# Minibinder design against a pentatricopeptide repeat protein

The target is a pentatricopeptide repeat-containing protein from Rosales.

Target sequence: MSCSTLIIQGNSVLPRNLNPKSKNLIHSNRRRREVISVLQKCKHINQLRSLHAKILRNAQEQDPFIVFELLRLCSKNNFIDYAYNIFRTVRTPNVYLYTALIDGFVFNGLYFDGFRLYCLMVDDSIVPDNYAVTSVLKACGFQLGLKQGREIHGQLWIS

Starting binder: NPMTFEEKISKYLAGGTEATLEQYQELLEWVEENMTEGDENLQFAHEILKIKVEQAKEAEAAQ

Predicted structure:
Amino acid sequence: MSCSTLIIQGNSVLPRNLNPKSKNLIHSNRRRREVISVLQKCKHINQLRSLHAKILRNAQEQDPFIVFELLRLCSKNNFIDYAYNIFRTVRTPNVYLYTALIDGFVFNGLYFDGFRLYCLMVDDSIVPDNYAVTSVLKACGFQLGLKQGREIHGQLWIS
Amino acid sequence: NPMTFEEKISKYLAGGTEATLEQYQELLEWVEENMTEGDENLQFAHEILKIKVEQAKEAEAAQ
Repeated sequence: MSCSTLIIQGNSVLPRNLNPKSKNLIHSNRRRREVISVLQKCKHINQLRSLHAKILRNAQEQDPFIVFELLRLCSKNNFIDYAYNIFRTVRTPNVYLYTALIDGFVFNGLYFDGFRLYCLMVDDSIVPDNYAVTSVLKACGFQLGLKQGREIHGQLWIS
Repeated sequence: NPMTFEEKISKYLAGGTEATLEQYQELLEWVEENMTEGDENLQFAHEILKIKVEQAKEAEAAQ
């Protein structure tokens, strides 16, 4: 039904799909790189909040590259609760977004939260990479082996 | 028990450890040799690594 009017709209045979798509891709990639560059220079929470608001105004909050850099910035600056709130809004997180958040929780000593994120990744049918698995296993071992289980788990971990 | 390239990608992209320009270039080369159109994860890593290499080069030029 709507397909029968495609010629009237004149879109399928025009070279604009090649030229406009290439032009839009070039502009989108440039805007993305500019946002990422500014994010990586952020050192303070006020700068981060201002940039995040601009990302929301520009409807860039589902760009996986921008979200990824936001999460990494938050982890580096111990804004892990803020990072988690951003992560919850992402529709289709990839393995690297999950891994960045897991690594951020583990780095900040929030081992149980890191493990829960790992379980969520698996439940979302996203295959964990070996870095994420190793980080979570080490975190689980630290929780289990702090006092009473250290000798048993130490044998498994030291070798 | 050296890390695989896939582990290094996750470590330097998703982890908190920054790589050197040389390390980012090595990873970028590996990804370009091994990615396929169907591998959305390596395609994502490829784009991030291109950005990281550019930024590392700019940082060296600014010194």

All structures and binding outcomes here are computed predictions, untested by experiment.

## p.Glu7Tyr/p.Leu13Gln/p.Gln55Glu

In binder helix 1, Glu7 hydrogen-bonds to target Asn130, and the Leu13 backbone to target Arg72. In helix 3, Gln55 bonds to target Gln40.

Predicted binding is far weaker than for the starting design, which remains the current lead. No reliable pose emerges, and the three effects cannot be separated.

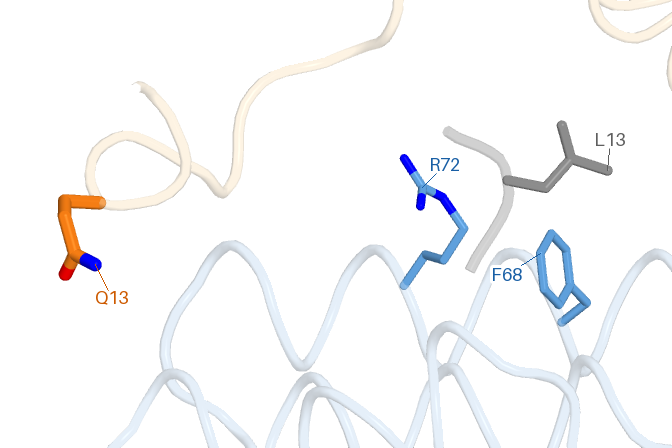
Binder p.Leu13Gln on the lead's pose, with the old side chain gray, the new one orange, and target Phe68 and Arg72 blue. Only one of the repeated predictions is pictured each time, with dashes for its possible hydrogen bonds; only those that persist from model to model count as bonds in the text.

## p.Tyr12Arg/p.Ile48Phe

Binder Tyr12, in helix 1, only grazes target Arg72, while Ile48, in helix 3, rests against target Phe65 and Phe68.

Predicted affinity falls sharply, and both mutations are dropped. The binder's placement is uncertain, but repulsion between arginines or crowding by the new ring could contribute.

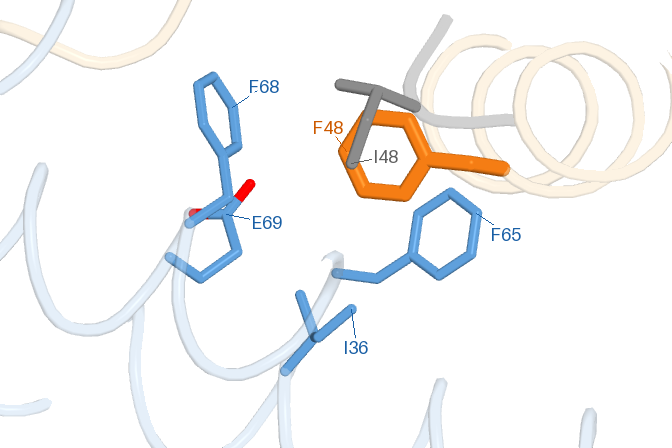
Binder p.Ile48Phe on the lead's pose, beside target Ile36, Phe65, Phe68 and Glu69.

## p.Gln55Thr

This mutation shortens the helix 3 side chain that hydrogen-bonds to target Gln40.

Predicted binding is essentially unchanged, so the current lead keeps Gln55. Threonine bonds to the same partner, suggesting that either polar group serves here.

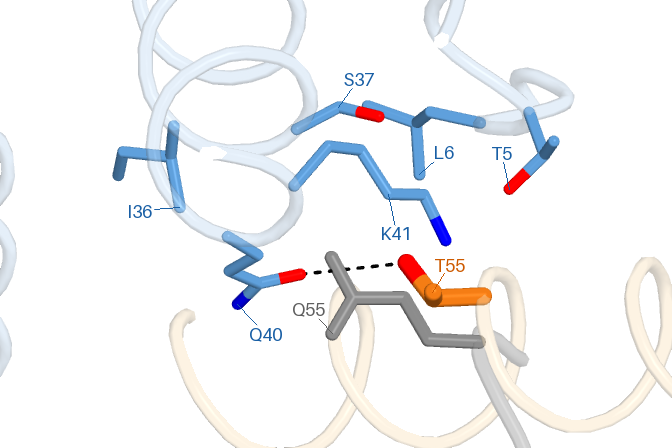
Binder p.Gln55Thr near target Ile36, Ser37 and Gln40.

## p.Ile9Trp/p.Ser10Asn

In binder helix 1, Ile9 lies against target Tyr96, and Ser10 hydrogen-bonds to target Asp129 while touching Tyr131.

The variant is a much poorer predicted binder and is set aside. It has no dependable pose. Both side chains grow, so either might hold the helix away from the target.

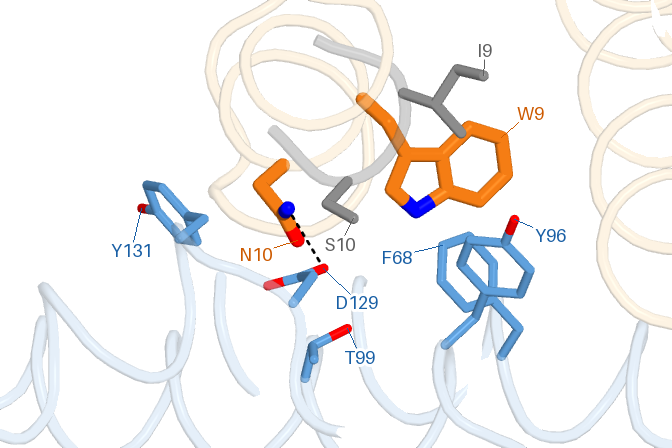
Binder p.Ile9Trp/p.Ser10Asn with target Tyr96, Asp129 and Tyr131.

## p.Gly15Leu

Binder Gly15, in the loop after helix 1, hydrogen-bonds through its backbone to target Arg72.

Leucine underperforms badly in silico, leaving no credible pose, and Gly15 stays. Glycine fits tight spaces and adopts backbone angles that other residues resist, and this loop may need either property.

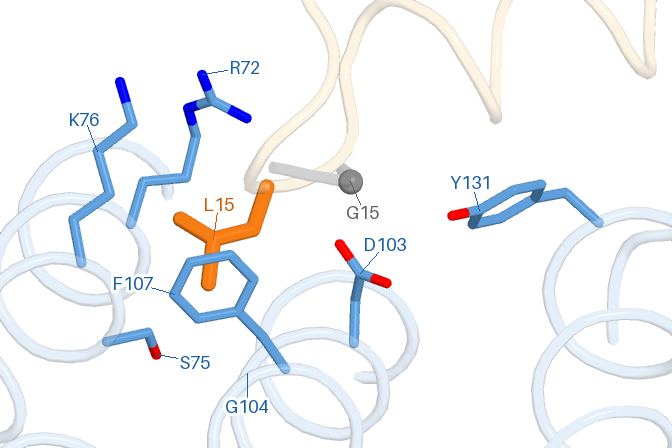
Binder p.Gly15Leu among target Arg72, Asp103, Phe107 and Tyr131.

## p.Leu13Tyr/p.Phe44Leu/p.Ile51Tyr

The binder's Leu13 backbone bonds to target Arg72. In helix 3, Phe44 nestles among target Pro64, Phe65, Phe68 and Tyr96, and Ile51 meets target Arg33 and Ile36.

Predicted binding is much weaker, and the current lead stands. Removing a ring from an aromatic cluster is a plausible cost, but with three mutations and no settled pose the cause stays open.

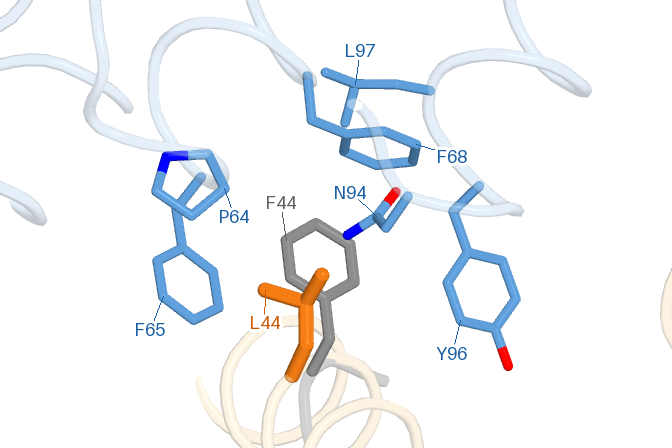
Binder p.Phe44Leu on the lead's pose, among target Pro64, Phe65, Phe68 and Tyr96.

## p.Glu7Asn/p.Leu13Trp/p.Asn41Phe

Binder Glu7 bonds to target Asn130 and the Leu13 backbone to target Arg72. Asn41, early in helix 3, leans on target Val95 and Tyr96.

Predicted affinity falls steeply, and nothing is carried forward. The complex cannot be modelled with confidence. The two bulky aromatics may be hard to accommodate, though neither is tested alone.

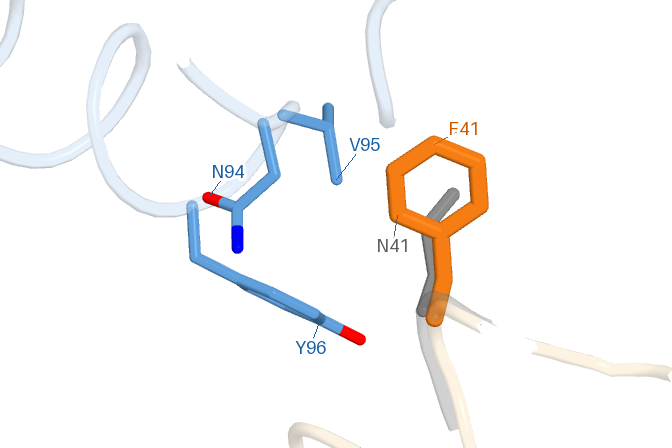
Binder p.Asn41Phe on the lead's pose, beside target Asn94, Val95 and Tyr96.

## p.Tyr12Phe/p.Gly15Asn/p.Glu47Asp

Binder Tyr12 brushes target Arg72, to which the Gly15 backbone bonds. Glu47, in helix 3, sits against target Phe65.

This variant is a far poorer predicted binder and is discarded. No trustworthy pose is available. Losing Gly15 is a reasonable suspect, given the leucine result, but the two conservative mutations could also matter.

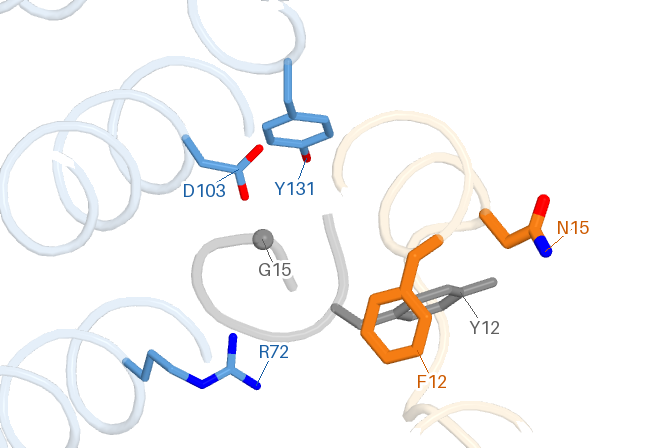
Binder p.Tyr12Phe/p.Gly15Asn on the lead's pose, with target Arg72, Asp103 and Tyr131.

## p.Lys52Arg

Binder Lys52, in helix 3, holds its positive charge close to that of target Arg72.

Predicted binding is stronger, and the variant becomes the current lead. Arg52 forms a salt bridge with target Glu69 and lies against Arg72. The like charges remain close, but arginine's flat, delocalized guanidinium group probably tolerates that neighbor while reaching the carboxylate.

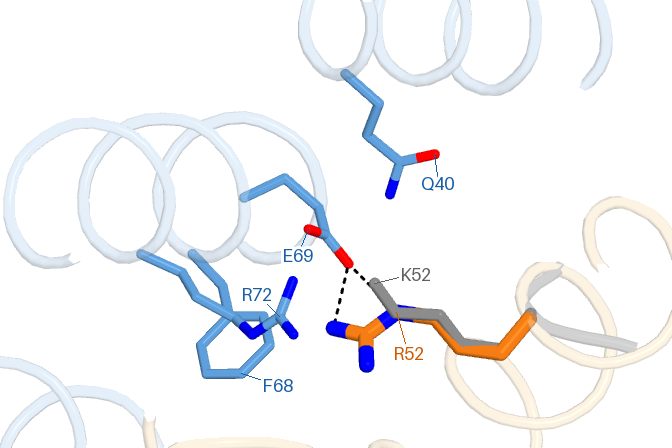
Binder p.Lys52Arg with target Gln40, Phe68, Glu69 and Arg72.

## p.Glu18Asp/p.Ile48Met

In the binder loop, Glu18 forms salt bridges with target Arg72 and Lys76. Binder Ile48 contacts target Phe65 and Phe68.

The variant outperforms the current lead in silico, and both mutations are kept. Asp18 bridges only to Lys76, while Met48 retains both phenylalanine contacts. Binder Ile51 gains contact with target Arg32, and Leu13 loses its backbone bond to target Arg72. Flexible methionine may let helix 3 settle differently, but the contacts do not clearly explain the gain.

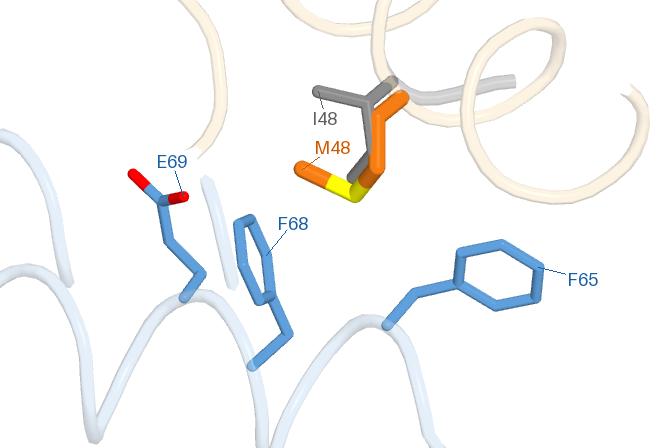
Binder p.Ile48Met beside target Phe65, Phe68 and Glu69.

## p.Gly15Ser/p.Asn41Ile/p.Ala45Arg

In the current lead, Gly15 only skims target Arg72, Asp103 and Tyr131. In helix 3, Asn41 touches target Val95 and Tyr96, and Ala45 also meets that tyrosine.

Predicted affinity falls a long way, so the current lead is retained. No convincing pose results. Serine may disturb the loop, or the helix 3 replacements may crowd target Tyr96.

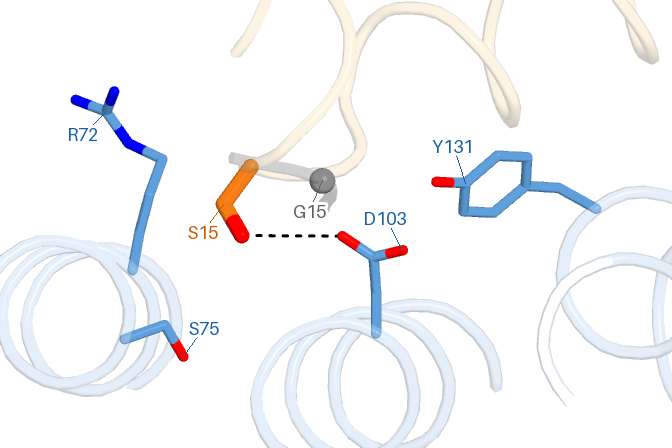
Binder p.Gly15Ser near target Arg72, Ser75, Asp103 and Tyr131.

## p.Gly16Arg/p.Glu29Lys/p.Met48Ala

Binder loop residue Gly16 bonds through its backbone to target Asp103. Glu29, in helix 2, has no lasting target contact, and Met48 rests on target Phe65 and Phe68.

Predicted affinity rises, and all three mutations enter the current lead. Arg16 keeps the backbone bond, adds hydrogen bonds to target Asn78 and the backbones of Ser75 and Lys76, and lies along Lys76, Asp103 and Phe107. Binder Lys29 stays off the interface, and Ala48 retains only target Phe65.

Elsewhere, binder Leu13 regains its bond to target Arg72, binder Arg52 presses against that same residue, and Gln55 bonds to the target's Ile36 backbone. The Arg16 network is the likeliest source of the gain, although this variant does not isolate it.

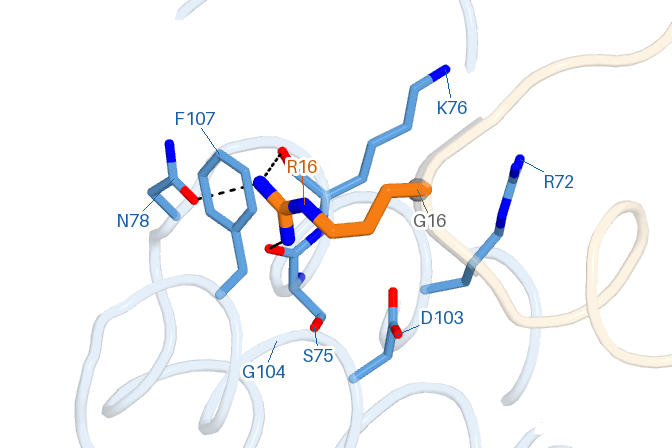
Binder p.Gly16Arg among target Ser75, Lys76, Asn78, Asp103 and Phe107.

## p.Ala48Ser/p.Glu54Asp

In binder helix 3, Ala48 touches target Phe65, and Glu54 lies against target Arg33 in a salt bridge.

Predicted affinity holds about level, and neither mutation is adopted. Ser48 makes only glancing contact with target Phe65 and Phe68, and Asp54 keeps the salt bridge without the packing. The lost packing seems to matter little.

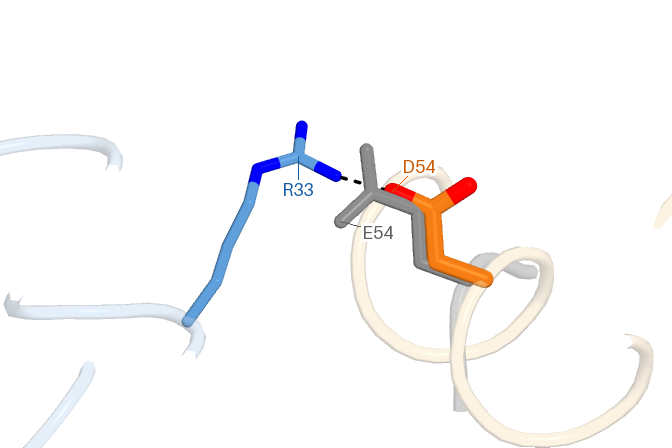
Binder p.Glu54Asp beside target Arg33.

## p.Phe44Lys

The ring of binder Phe44 occupies the patch formed by target Pro64, Phe65, Phe68 and Tyr96.

With lysine, predicted binding is far weaker, so Phe44 stays. There is no reliable pose, but this single mutation shows that the position matters. Lysine probably forfeits aromatic packing and brings a charge onto a largely nonpolar surface.

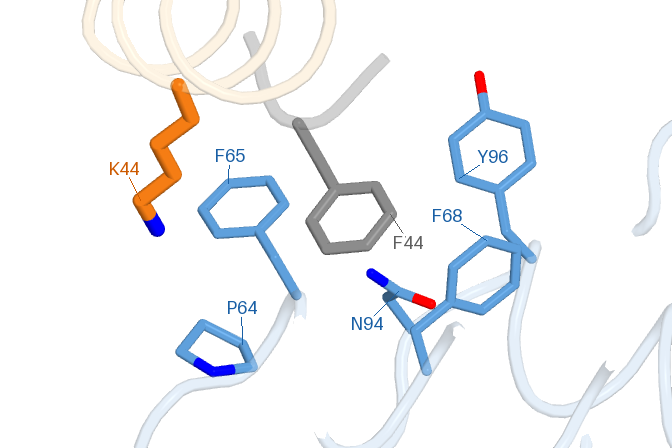
Binder p.Phe44Lys on the lead's pose, among target Pro64, Phe65, Phe68 and Tyr96.

## p.Arg16Met

Binder Arg16 links the loop to target Ser75, Lys76, Asn78, Asp103 and Phe107.

The variant underperforms heavily in silico, has no well-defined pose and is dropped. Methionine is long but cannot reproduce the guanidinium hydrogen bonds. That is probably only part of the reason, since earlier leads dock with glycine here.

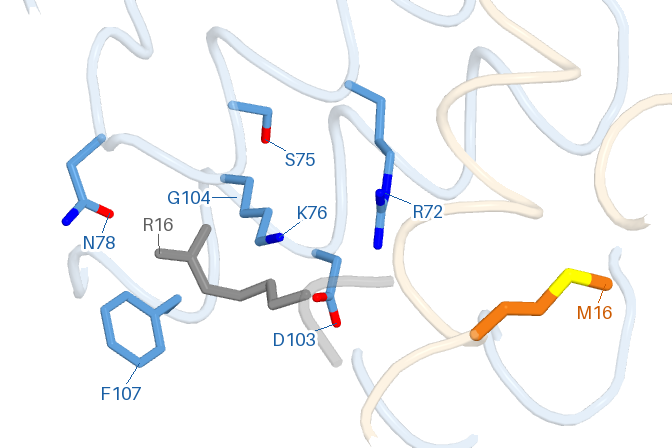
Binder p.Arg16Met on the lead's pose, near target Ser75, Lys76, Asn78 and Asp103.

## p.Arg16Pro/p.Ala48Met

Binder Arg16 hydrogen-bonds to target Ser75, Lys76, Asn78 and Asp103, while binder Ala48 touches target Phe65.

The result is a poorer predicted binder, and the current lead stands. Pro16 makes only faint contacts, although Met48 again reaches target Phe68. Binder Ala14 loses its packing with target Tyr96, Arg52 its packing with target Arg72, and Gln55 its bond to target Ile36. Losing the arginine network probably outweighs any packing restored. The contacts do not explain why the penalty is milder than for p.Arg16Met.

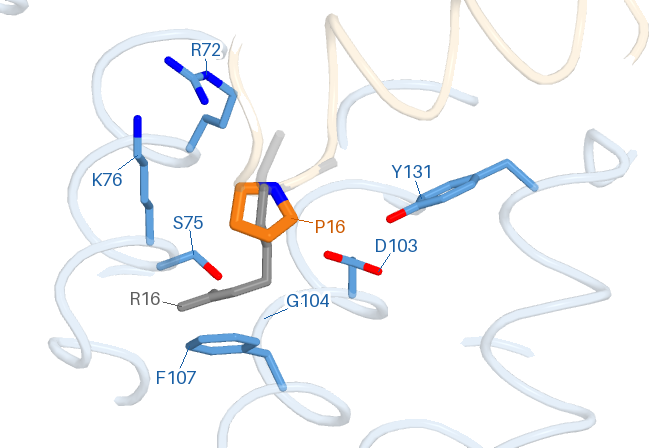
Binder p.Arg16Pro with target Arg72, Lys76, Asp103, Phe107 and Tyr131.

## The final design

The best design carries p.Gly16Arg/p.Glu18Asp/p.Glu29Lys/p.Ile48Ala/p.Lys52Arg. Its predicted binding is far stronger than the starting design's, and its interface is modelled with confidence.

Final binder: NPMTFEEKISKYLAGRTDATLEQYQELLKWVEENMTEGDENLQFAHEALKIRVEQAKEAEAAQ

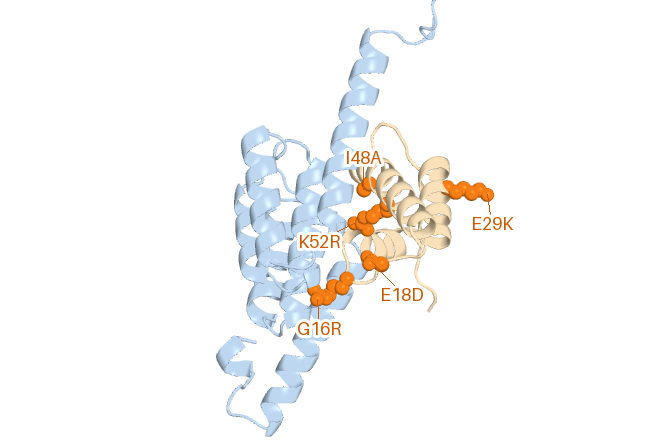
The final complex, with the target pale blue, the binder pale orange and side chains that differ from the start as orange spheres.

## What this target wants from a binder

The predictions favor phenylalanine at binder position 44, against target Pro64, Phe65, Phe68 and Tyr96, and arginine at 16, hydrogen-bonding around target Ser75, Lys76 and Asn78. They also favor glycine at 15 and arginine at 52, which pairs with target Glu69. Each preference has support from a single mutation.

The best model also has an acidic residue at binder position 18 facing target Arg72 and Lys76, and another at 54 facing target Arg33. Binder Ile9, Ala14, Asn41 and Ala45 surround target Tyr96, while binder Glu7 and Ser10 bond to target Asn130 and Asp129, respectively. None of these is tested alone. Positions 48 and 55 look more permissive, with methionine, alanine or serine tolerated at the first and glutamine or threonine at the second.

The predictions disfavor lysine at 44 and every tested replacement of Gly15 or Arg16. Extra bulk on the contact face of helix 1 or near target Tyr96 also looks risky, though that evidence comes only from combined mutations.